The target is the transcriptional regulator MraZ from Rhodobacterales.

Target sequence: MAVGFAGTYHQKVDGKGRVSVPLKMRRVIEAGDPDWDTEKGGTVHLVFGSHLKGYVQGYTVAQFARLEERILSLKESNPMRDRMQRMILGKSTPLDVDKSGRTILPKEIREKLGVDDAGMDLRYVGLGDRFEVWPAPDYVERVEVEDEAWLAEQGEGFNLLAALAED

Starting minibinder sequence: SRKETIEKAKKLLKKMLDILKKAFKNGGKLTKQDIDDFEDAYDEINNIPYDDPKLAEFLEVGDKMLEIYEDILKKQNQ

Modelled complex:
């Protein structure tokens, strides 16, 4: 079983869209890419559909193939199937990553993140079966602050890992 | 500044080189701390914009060190 994306990383993208993937995440991309080449690198898939508000999701080749399989296995009568095909599969792009983890974010991704000529601070977040890329201030405001508020509402003695007991 | 960025890159490259030299003196072995330190330094230098020609040269040196580092890890895991 391949190791999934984990951890949070602070990256920078310049005004021309040049960015690097952290080495630990590059290794997950490498492990999930059957065509990874030790000299040329490989591929990561980015999803930028409208359901993602100002951020993008990244998948290894293997993870994206599994996601695609799950979407296409939905019954044609399921009204969400066409929606997911358009928003996830249709709003995705393969992205070449060199052997060192460097890449250039394409126009659609730069527009989604709001990257201009000044560049931007980014937050990369590993979530197991995917990672996310956020403008750093937006991640703090929309995710970290909200998670802290949610924790503050939990009772004394709250144990987050207890949710894994599904009964 | 650009000058500060260049000095930071040099310092990170020196740190990476010192780790590799230590590994060669220790029979080609990297400790857990060496692995963490090397990879953190590489991520830090690799996060510097490379559209500056001087910085691009430093990144190329870093990539060569990463190549050597990964060869050491490969042999260590055999």
């Amino acid at each position: 079983m391949a190791v999934g994306f984990a951890g949070t990383y602070h990256q920078k993208v310049d005004g021309k869209g040049r960015v690097s993937v952290p080495l630990k995440m590059r290794r997950v991309i490498e492990a999930g890419d059957p065509d990874w080449d030790t000299e040329k690198g490989g591929t990561v898939h980015l999803v930028f559909g409208s359901h993602l508000k100002g951020y993008v999701q990244g998948y290894t080749v293997a993870q994206f193939a599994r996601l695609e399989e799950r979407i296409l296995s939905l019954k044609e009568s399921n009204p969400m199937r066409d929606r997911m095909q358009r928003m996830i599969l249709g709003k995705s792009t393969p992205l070449d990553v060199d052997k060192s983890g460097r890449t250039i974010l394409p126009k659609e991704i730069r527009e989604k993140l709001g990257v201009d000529d000044a560049g931007m601070d980014l937050r990369y977040v590993g979530l197991g079966d995917r990672f996310e890329v956020w403008p750093a201030p937006d991640y703090v405001e929309r995710v970290e602050v909200e998670d802290e508020a949610w924790l503050a509402e939990q009772g004394e003695g709250f144990n987050l890992l207890a949710a894994l007991a599904e009964d | 500044s650009r000058k500060e960025t260049i000095e930071k890159a040099k310092k990170l490259l020196k740190k990476m080189l010192d780790i590799l030299k230590k590994a060669f003196k220790n029979g080609g072995k990297l400790t857990k701390q060496d692995i963490d330190d090397f990879e953190d330094a590489y991520d830090e230098i690799n996060n510097i914009p490379y559209d500056d020609p001087k910085l691009a040269e430093f990144l190329e040196v870093g990539d060569k060190m990463l190549e050597i580092y990964e060869d050491i890890l490969k042999k260590q895991n055999q």

All structures and binding outcomes described here are computed predictions, not measurements.

The first candidate carries the binder mutations Asn46→Tyr/Tyr69→Met. Asn46, in helix 2, hydrogen-bonds to the target's Ser20, Ser100 and Arg102, while Tyr69, in helix 3, only grazes target Arg27. The candidate scores below the starting design, which remains the parent sequence. The model cannot place it reliably on the target. A bulky ring may not fit the polar site around Asn46, although either mutation could be responsible.

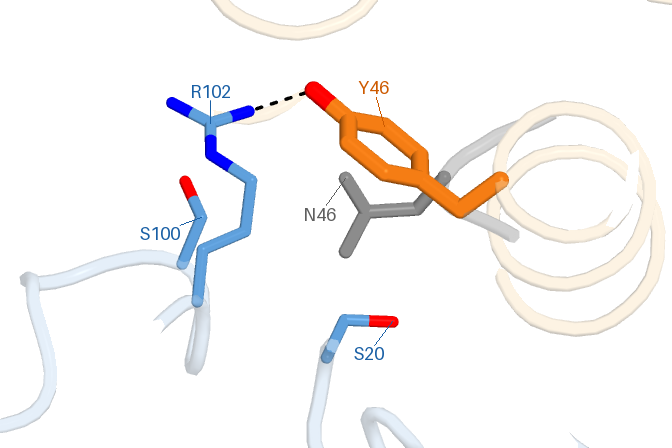
Binder Asn46→Tyr, with the old side chain in gray, the new one in orange, and target Ser20, Ser100 and Arg102 in blue. Dashes in these pictures mark polar contacts in a single prediction; the text follows the consensus of the predictions, so the two can differ.

Asn47→Gln lengthens a helix 2 residue that hydrogen-bonds to the backbone of target His10 and Lys12 and rests against Gln11. The score is essentially unchanged, and Asn47 stays. Glutamine keeps these contacts and adds a hydrogen bond to target Gln11, so the site seems to tolerate a longer amide without rewarding it.

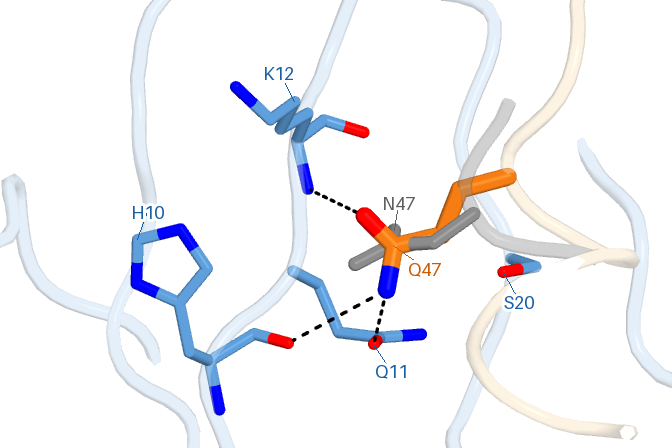
Binder Asn47→Gln beside target His10, Gln11, Lys12 and Ser20.

In Glu39→Asp/Ala56→Ile, the helix 2 glutamate lies against target Leu23 and forms salt bridges with Lys24 and Arg27; the helix 3 alanine has no lasting target contact. This candidate scores above the parent sequence and replaces it. Asp39 keeps the same partners, and Ile56 stays off the interface. Nearby, binder Asp36 gains a salt bridge to target Lys24, Asn47 settles against target Lys12, and Asn46 trades its hydrogen bond to target Ser20 for packing. The shorter acid may seat the helix better, but its effect cannot be separated from that of Ile56.

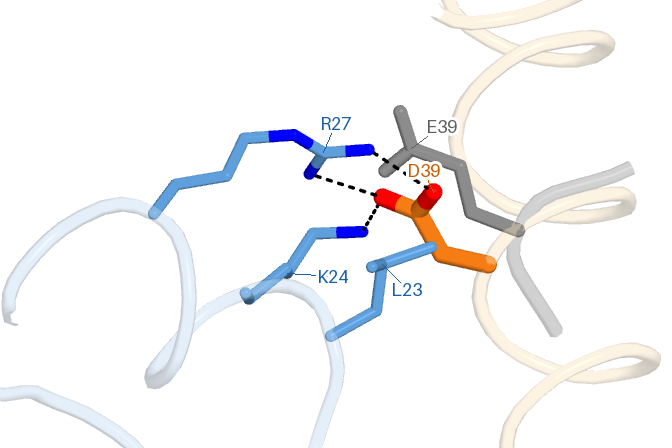
Binder Glu39→Asp with target Leu23, Lys24 and Arg27.

Tyr50→His/Glu67→Lys alters a loop tyrosine that lies against target Arg18 and Arg102, hydrogen-bonding to the latter, and a helix 3 glutamate paired with target Lys99. The candidate scores about level with the parent sequence and is not kept. His50 touches only Arg102, and Lys67 loses the salt bridge. The contacts do not explain why these losses cost so little.

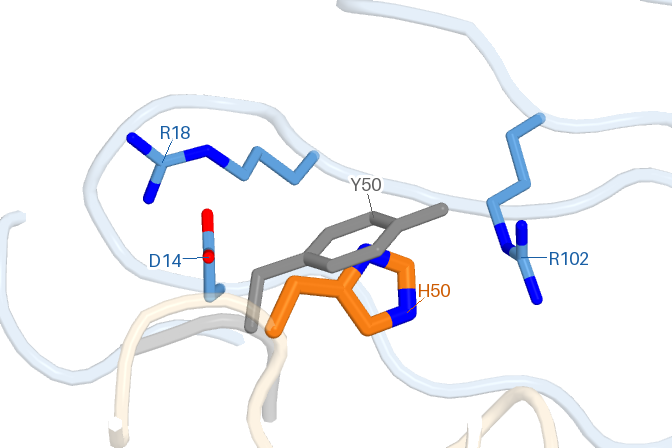
Binder Tyr50→His near target Asp14, Arg18 and Arg102.

Tyr50→Arg replaces the same tyrosine, beside target Arg18 and Arg102, on its own. By the model, this candidate is more likely to bind, and it becomes the parent sequence. Arg50 still packs against both arginines and now hydrogen-bonds to the backbone of target Val19, while binder Asn46 gains a bond to the backbone of target Ser100. Reaching the backbone with a long hydrogen-bond donor appears to outweigh the positive charge placed near Arg102.

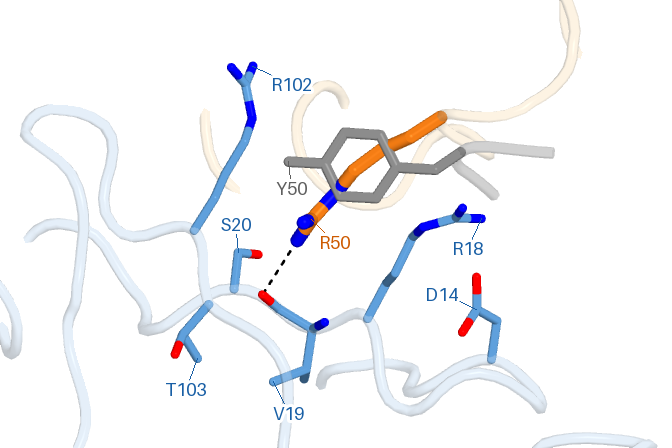
Binder Tyr50→Arg among target Arg18, Val19, Ser20 and Arg102.

Asn46→His changes a residue that now packs against target Ser20 and Arg102 and hydrogen-bonds to Arg102 and the Ser100 backbone. The result is far inferior by the score, so Asn46 stays. Histidine retains only the Arg102 contacts, and binder Arg50 loses hold of target Arg18 and Val19. As with tyrosine, a ring probably cannot reproduce the bonding geometry of the small amide.

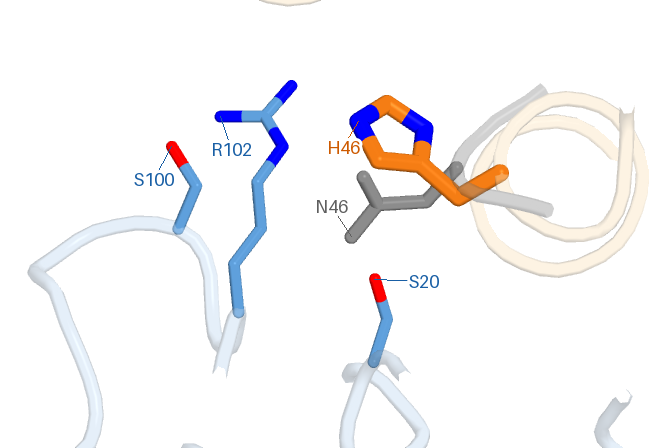
Binder Asn46→His with target Ser20, Ser100 and Arg102.

Leu55→Phe enlarges a helix 3 residue that makes no persistent contact with the target. The candidate scores about the same as the parent sequence, which is retained. Phenylalanine also stays clear of the target, which probably accounts for the lack of effect.

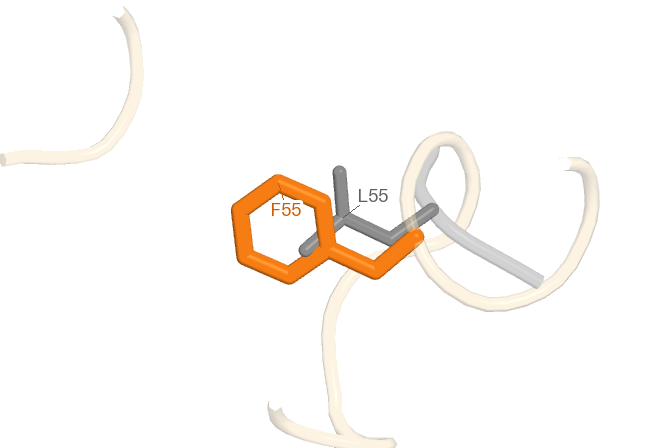
Binder Leu55→Phe, with no target residue near enough to be drawn.

The next candidate is Asp39→Thr/Asn47→Leu. Asp39 touches target Leu23 and pairs with Lys24 and Arg27, and Asn47 hydrogen-bonds to the backbone of target Lys12. It scores far below the parent sequence and is dropped. Thr39 packs against Leu23 and Lys24 without salt bridges, and Leu47 merely rests on target Gln11. Binder Asn46 also loses its bond to target Ser100, although Arg50 gains one to target Ser20. Exchanging charge pairing and backbone bonding for packing is the likely cost, with each mutation's share unknown.

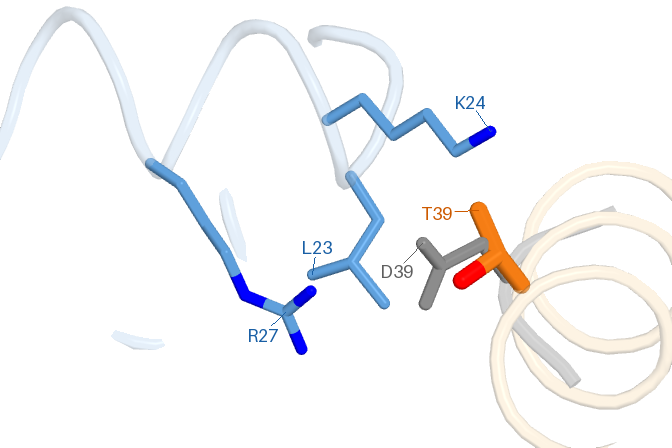
Binder Asp39→Thr beside target Leu23, Lys24 and Arg27.

Asp36→Glu/Leu73→Arg modifies a helix 2 acid paired with target Lys24 and a helix 3 leucine that brushes target Arg27. The model rates this candidate less likely to bind, and neither mutation is kept. Glu36 preserves the salt bridge, whereas Arg73 lies against Arg27 and close to target Arg26. Repulsion among these arginines plausibly outweighs the salt bridges gained from binder Glu70 to target Arg27 and from binder Lys74 to target Glu30.

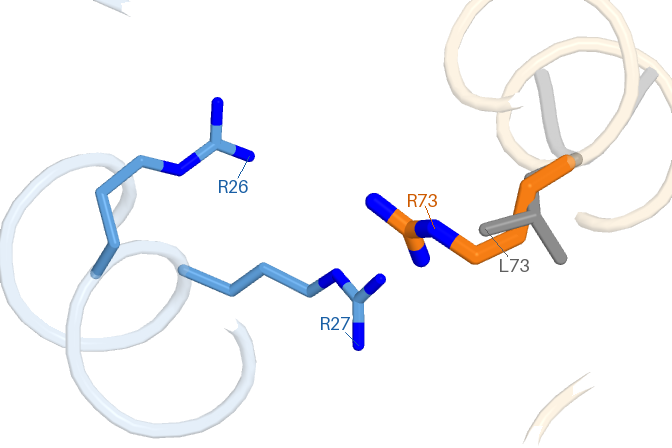
Binder Leu73→Arg next to target Arg26 and Arg27.

Asp39→Gln/Asp43→Trp replaces two acids on helix 2. Asp39 pairs with target Lys24 and Arg27, while Asp43 sits against target Pro22 and hydrogen-bonds to the Leu23 backbone. By the score the candidate is far inferior, and the parent sequence stands. No dependable bound arrangement emerges, so new contacts cannot be assigned. Losing both charges near a basic patch, adding a large indole, or both may disrupt the fit.

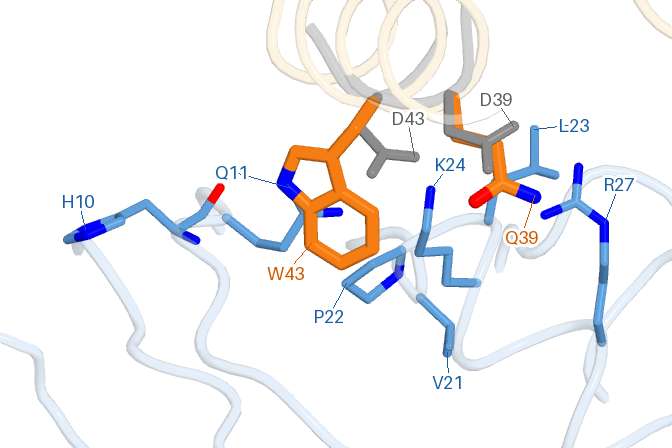
Binder Asp39→Gln/Asp43→Trp, laid onto the parent's pose, with target residues including Pro22, Leu23, Lys24 and Arg27.

Tyr42→Phe/Ile45→Leu also falls in helix 2. Tyr42 contacts target Leu23 and hydrogen-bonds to Ser100, and Ile45 has no steady partner on the target. This candidate is superior by the score and becomes the parent sequence. Phe42 packs against both Leu23 and Ser100, while Leu45 remains off the interface. The site may prefer a plain ring to a hydroxyl that must shed water, though Leu45 could contribute from within the binder.

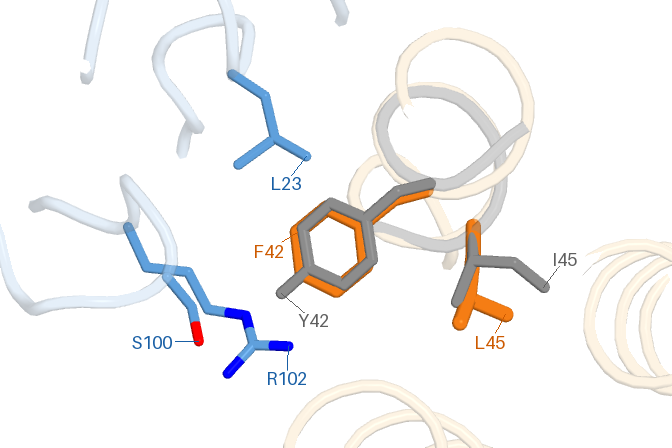
Binder Tyr42→Phe/Ile45→Leu with target Leu23, Ser100 and Arg102.

Asp39→Thr/Leu59→Ile changes the acid bridging target Lys24 and Arg27, together with a helix 3 leucine in light contact with target Arg102. The candidate is much less likely to bind, by the model, and is set aside. Ile59 keeps the light contact, but Thr39 again packs without salt bridges. Binder Phe42 loses target Leu23, and Arg50 loses its bond to target Val19. Both Thr39 candidates fall steeply, which suggests that the charge here matters, although neither isolates it.

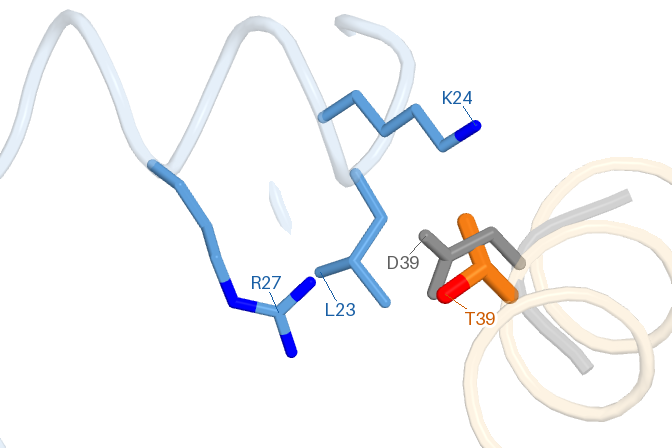
Binder Asp39→Thr facing target Leu23, Lys24 and Arg27.

In Asp43→Leu/Tyr69→Trp, the aspartate contacts target Pro22 and the Leu23 backbone, and the tyrosine skims target Arg27. The pair scores far below the parent sequence and is discarded. Trp69 remains peripheral. Leu43 packs against target Gln11 and Pro22, but its side chain cannot accept a hydrogen bond. Binder Asn47 and Arg50 also lose contacts, so the bond from Asp43 may help to position the whole helix.

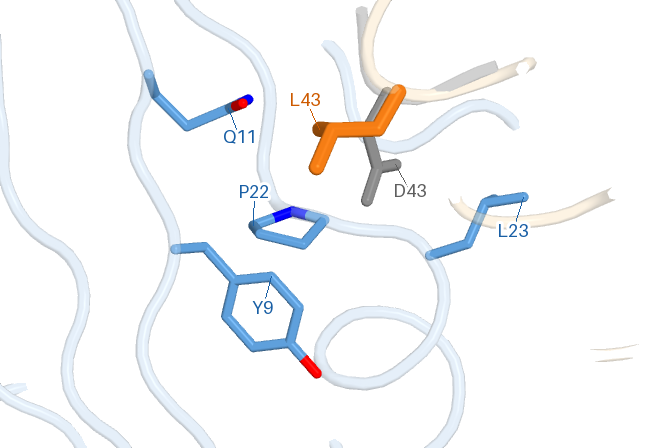
Binder Asp43→Leu near target Tyr9, Gln11, Pro22 and Leu23.

Phe42→Tyr/Glu70→Ala restores the hydroxyl to the ring lying against target Leu23 and Ser100, and shortens a helix 3 acid paired with target Arg26. It proves far inferior by the score and is not adopted. Tyr42 again hydrogen-bonds to Ser100 instead of packing against it, and Ala70 makes no lasting target contact. The lost salt bridge and the altered ring contact may both contribute.

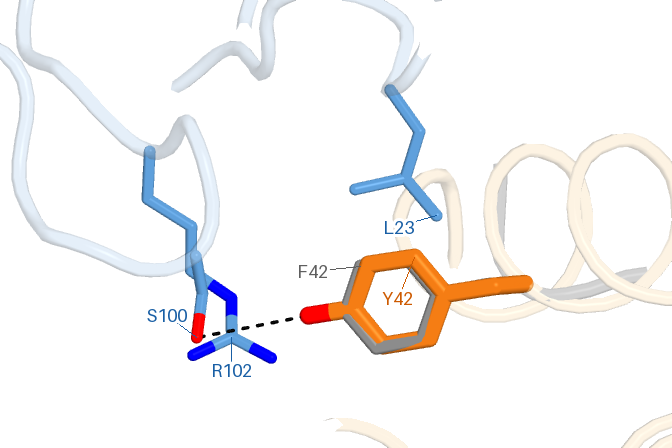
Binder Phe42→Tyr beside target Leu23, Ser100 and Arg102.

Asp36→Tyr puts an aromatic residue in place of an acid paired with target Lys24. The candidate scores below the parent sequence, so Asp36 remains. Tyr36 finds no stable partner on the target, making the missing salt bridge the likely cause.

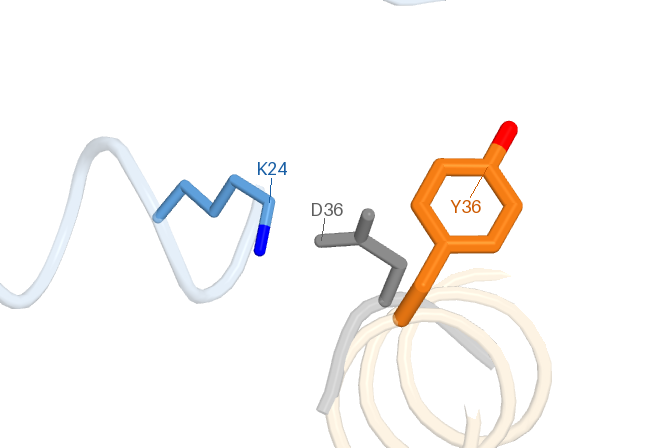
Binder Asp36→Tyr with target Lys24.

Leu59→Lys introduces a charge where the leucine lightly touches target Arg102. By the model, binding becomes less likely, and the parent sequence is retained. Lys59 makes equally little contact, but binder Arg50 loses its packing against target Arg18 and Arg102 and its bond to Val19. Another positive charge in this arginine-rich region may displace Arg50.

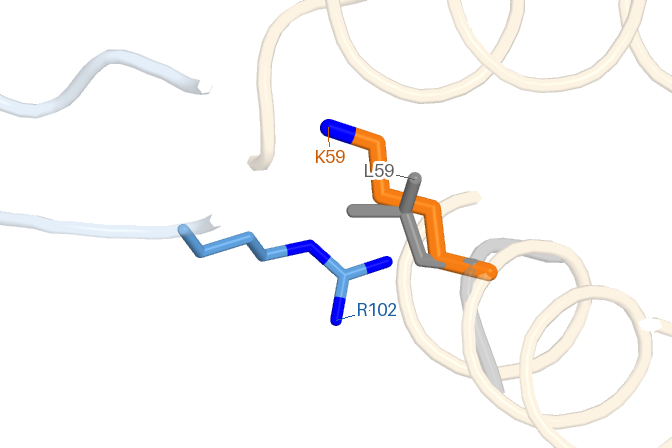
Binder Leu59→Lys near target Arg102.

The best design carries Glu39→Asp/Tyr42→Phe/Ile45→Leu/Tyr50→Arg/Ala56→Ile. It scores far above the starting design, and its interface is predicted with confidence.

Final sequence: SRKETIEKAKKLLKKMLDILKKAFKNGGKLTKQDIDDFDDAFDELNNIPRDDPKLIEFLEVGDKMLEIYEDILKKQNQ

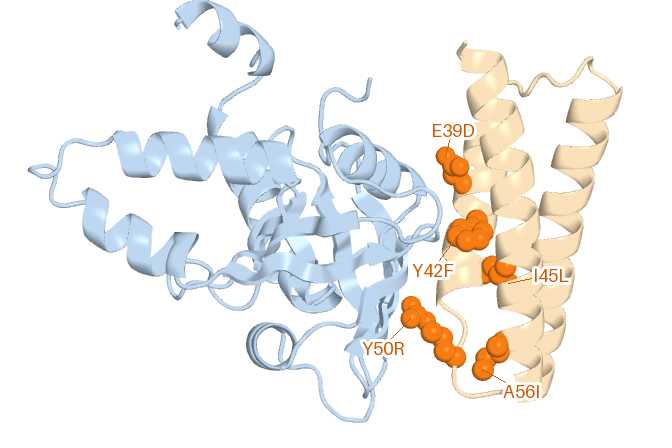
The final complex, with the target in pale blue, the binder in pale orange, and side chains that differ from the start as orange spheres.

The predictions favor a binder that meets the basic residues of MraZ with acids. Binder Asp36 and Asp39 pair with target Lys24, and Asp39 also with Arg27. On helix 3, Asp63, Glu67 and Glu70 pair with target Arg102, Lys99 and Arg26, respectively, although Glu67 appears dispensable. Nonpolar side chains at binder positions 42 and 66, here phenylalanine and leucine, cover target Leu23 and Ser100.

They also favor side chains that hydrogen-bond to the target's backbone: binder Asp43 to Leu23, a compact Asn46 to Ser100, an amide at position 47 to Lys12, and a long Arg50 to Val19. The changes to avoid, several of them tested only in pairs, are rings at binder position 46, neutral replacements for the acids at 36, 39, 43 and 70, leucine at 47, and added positive charge at 59 or 73.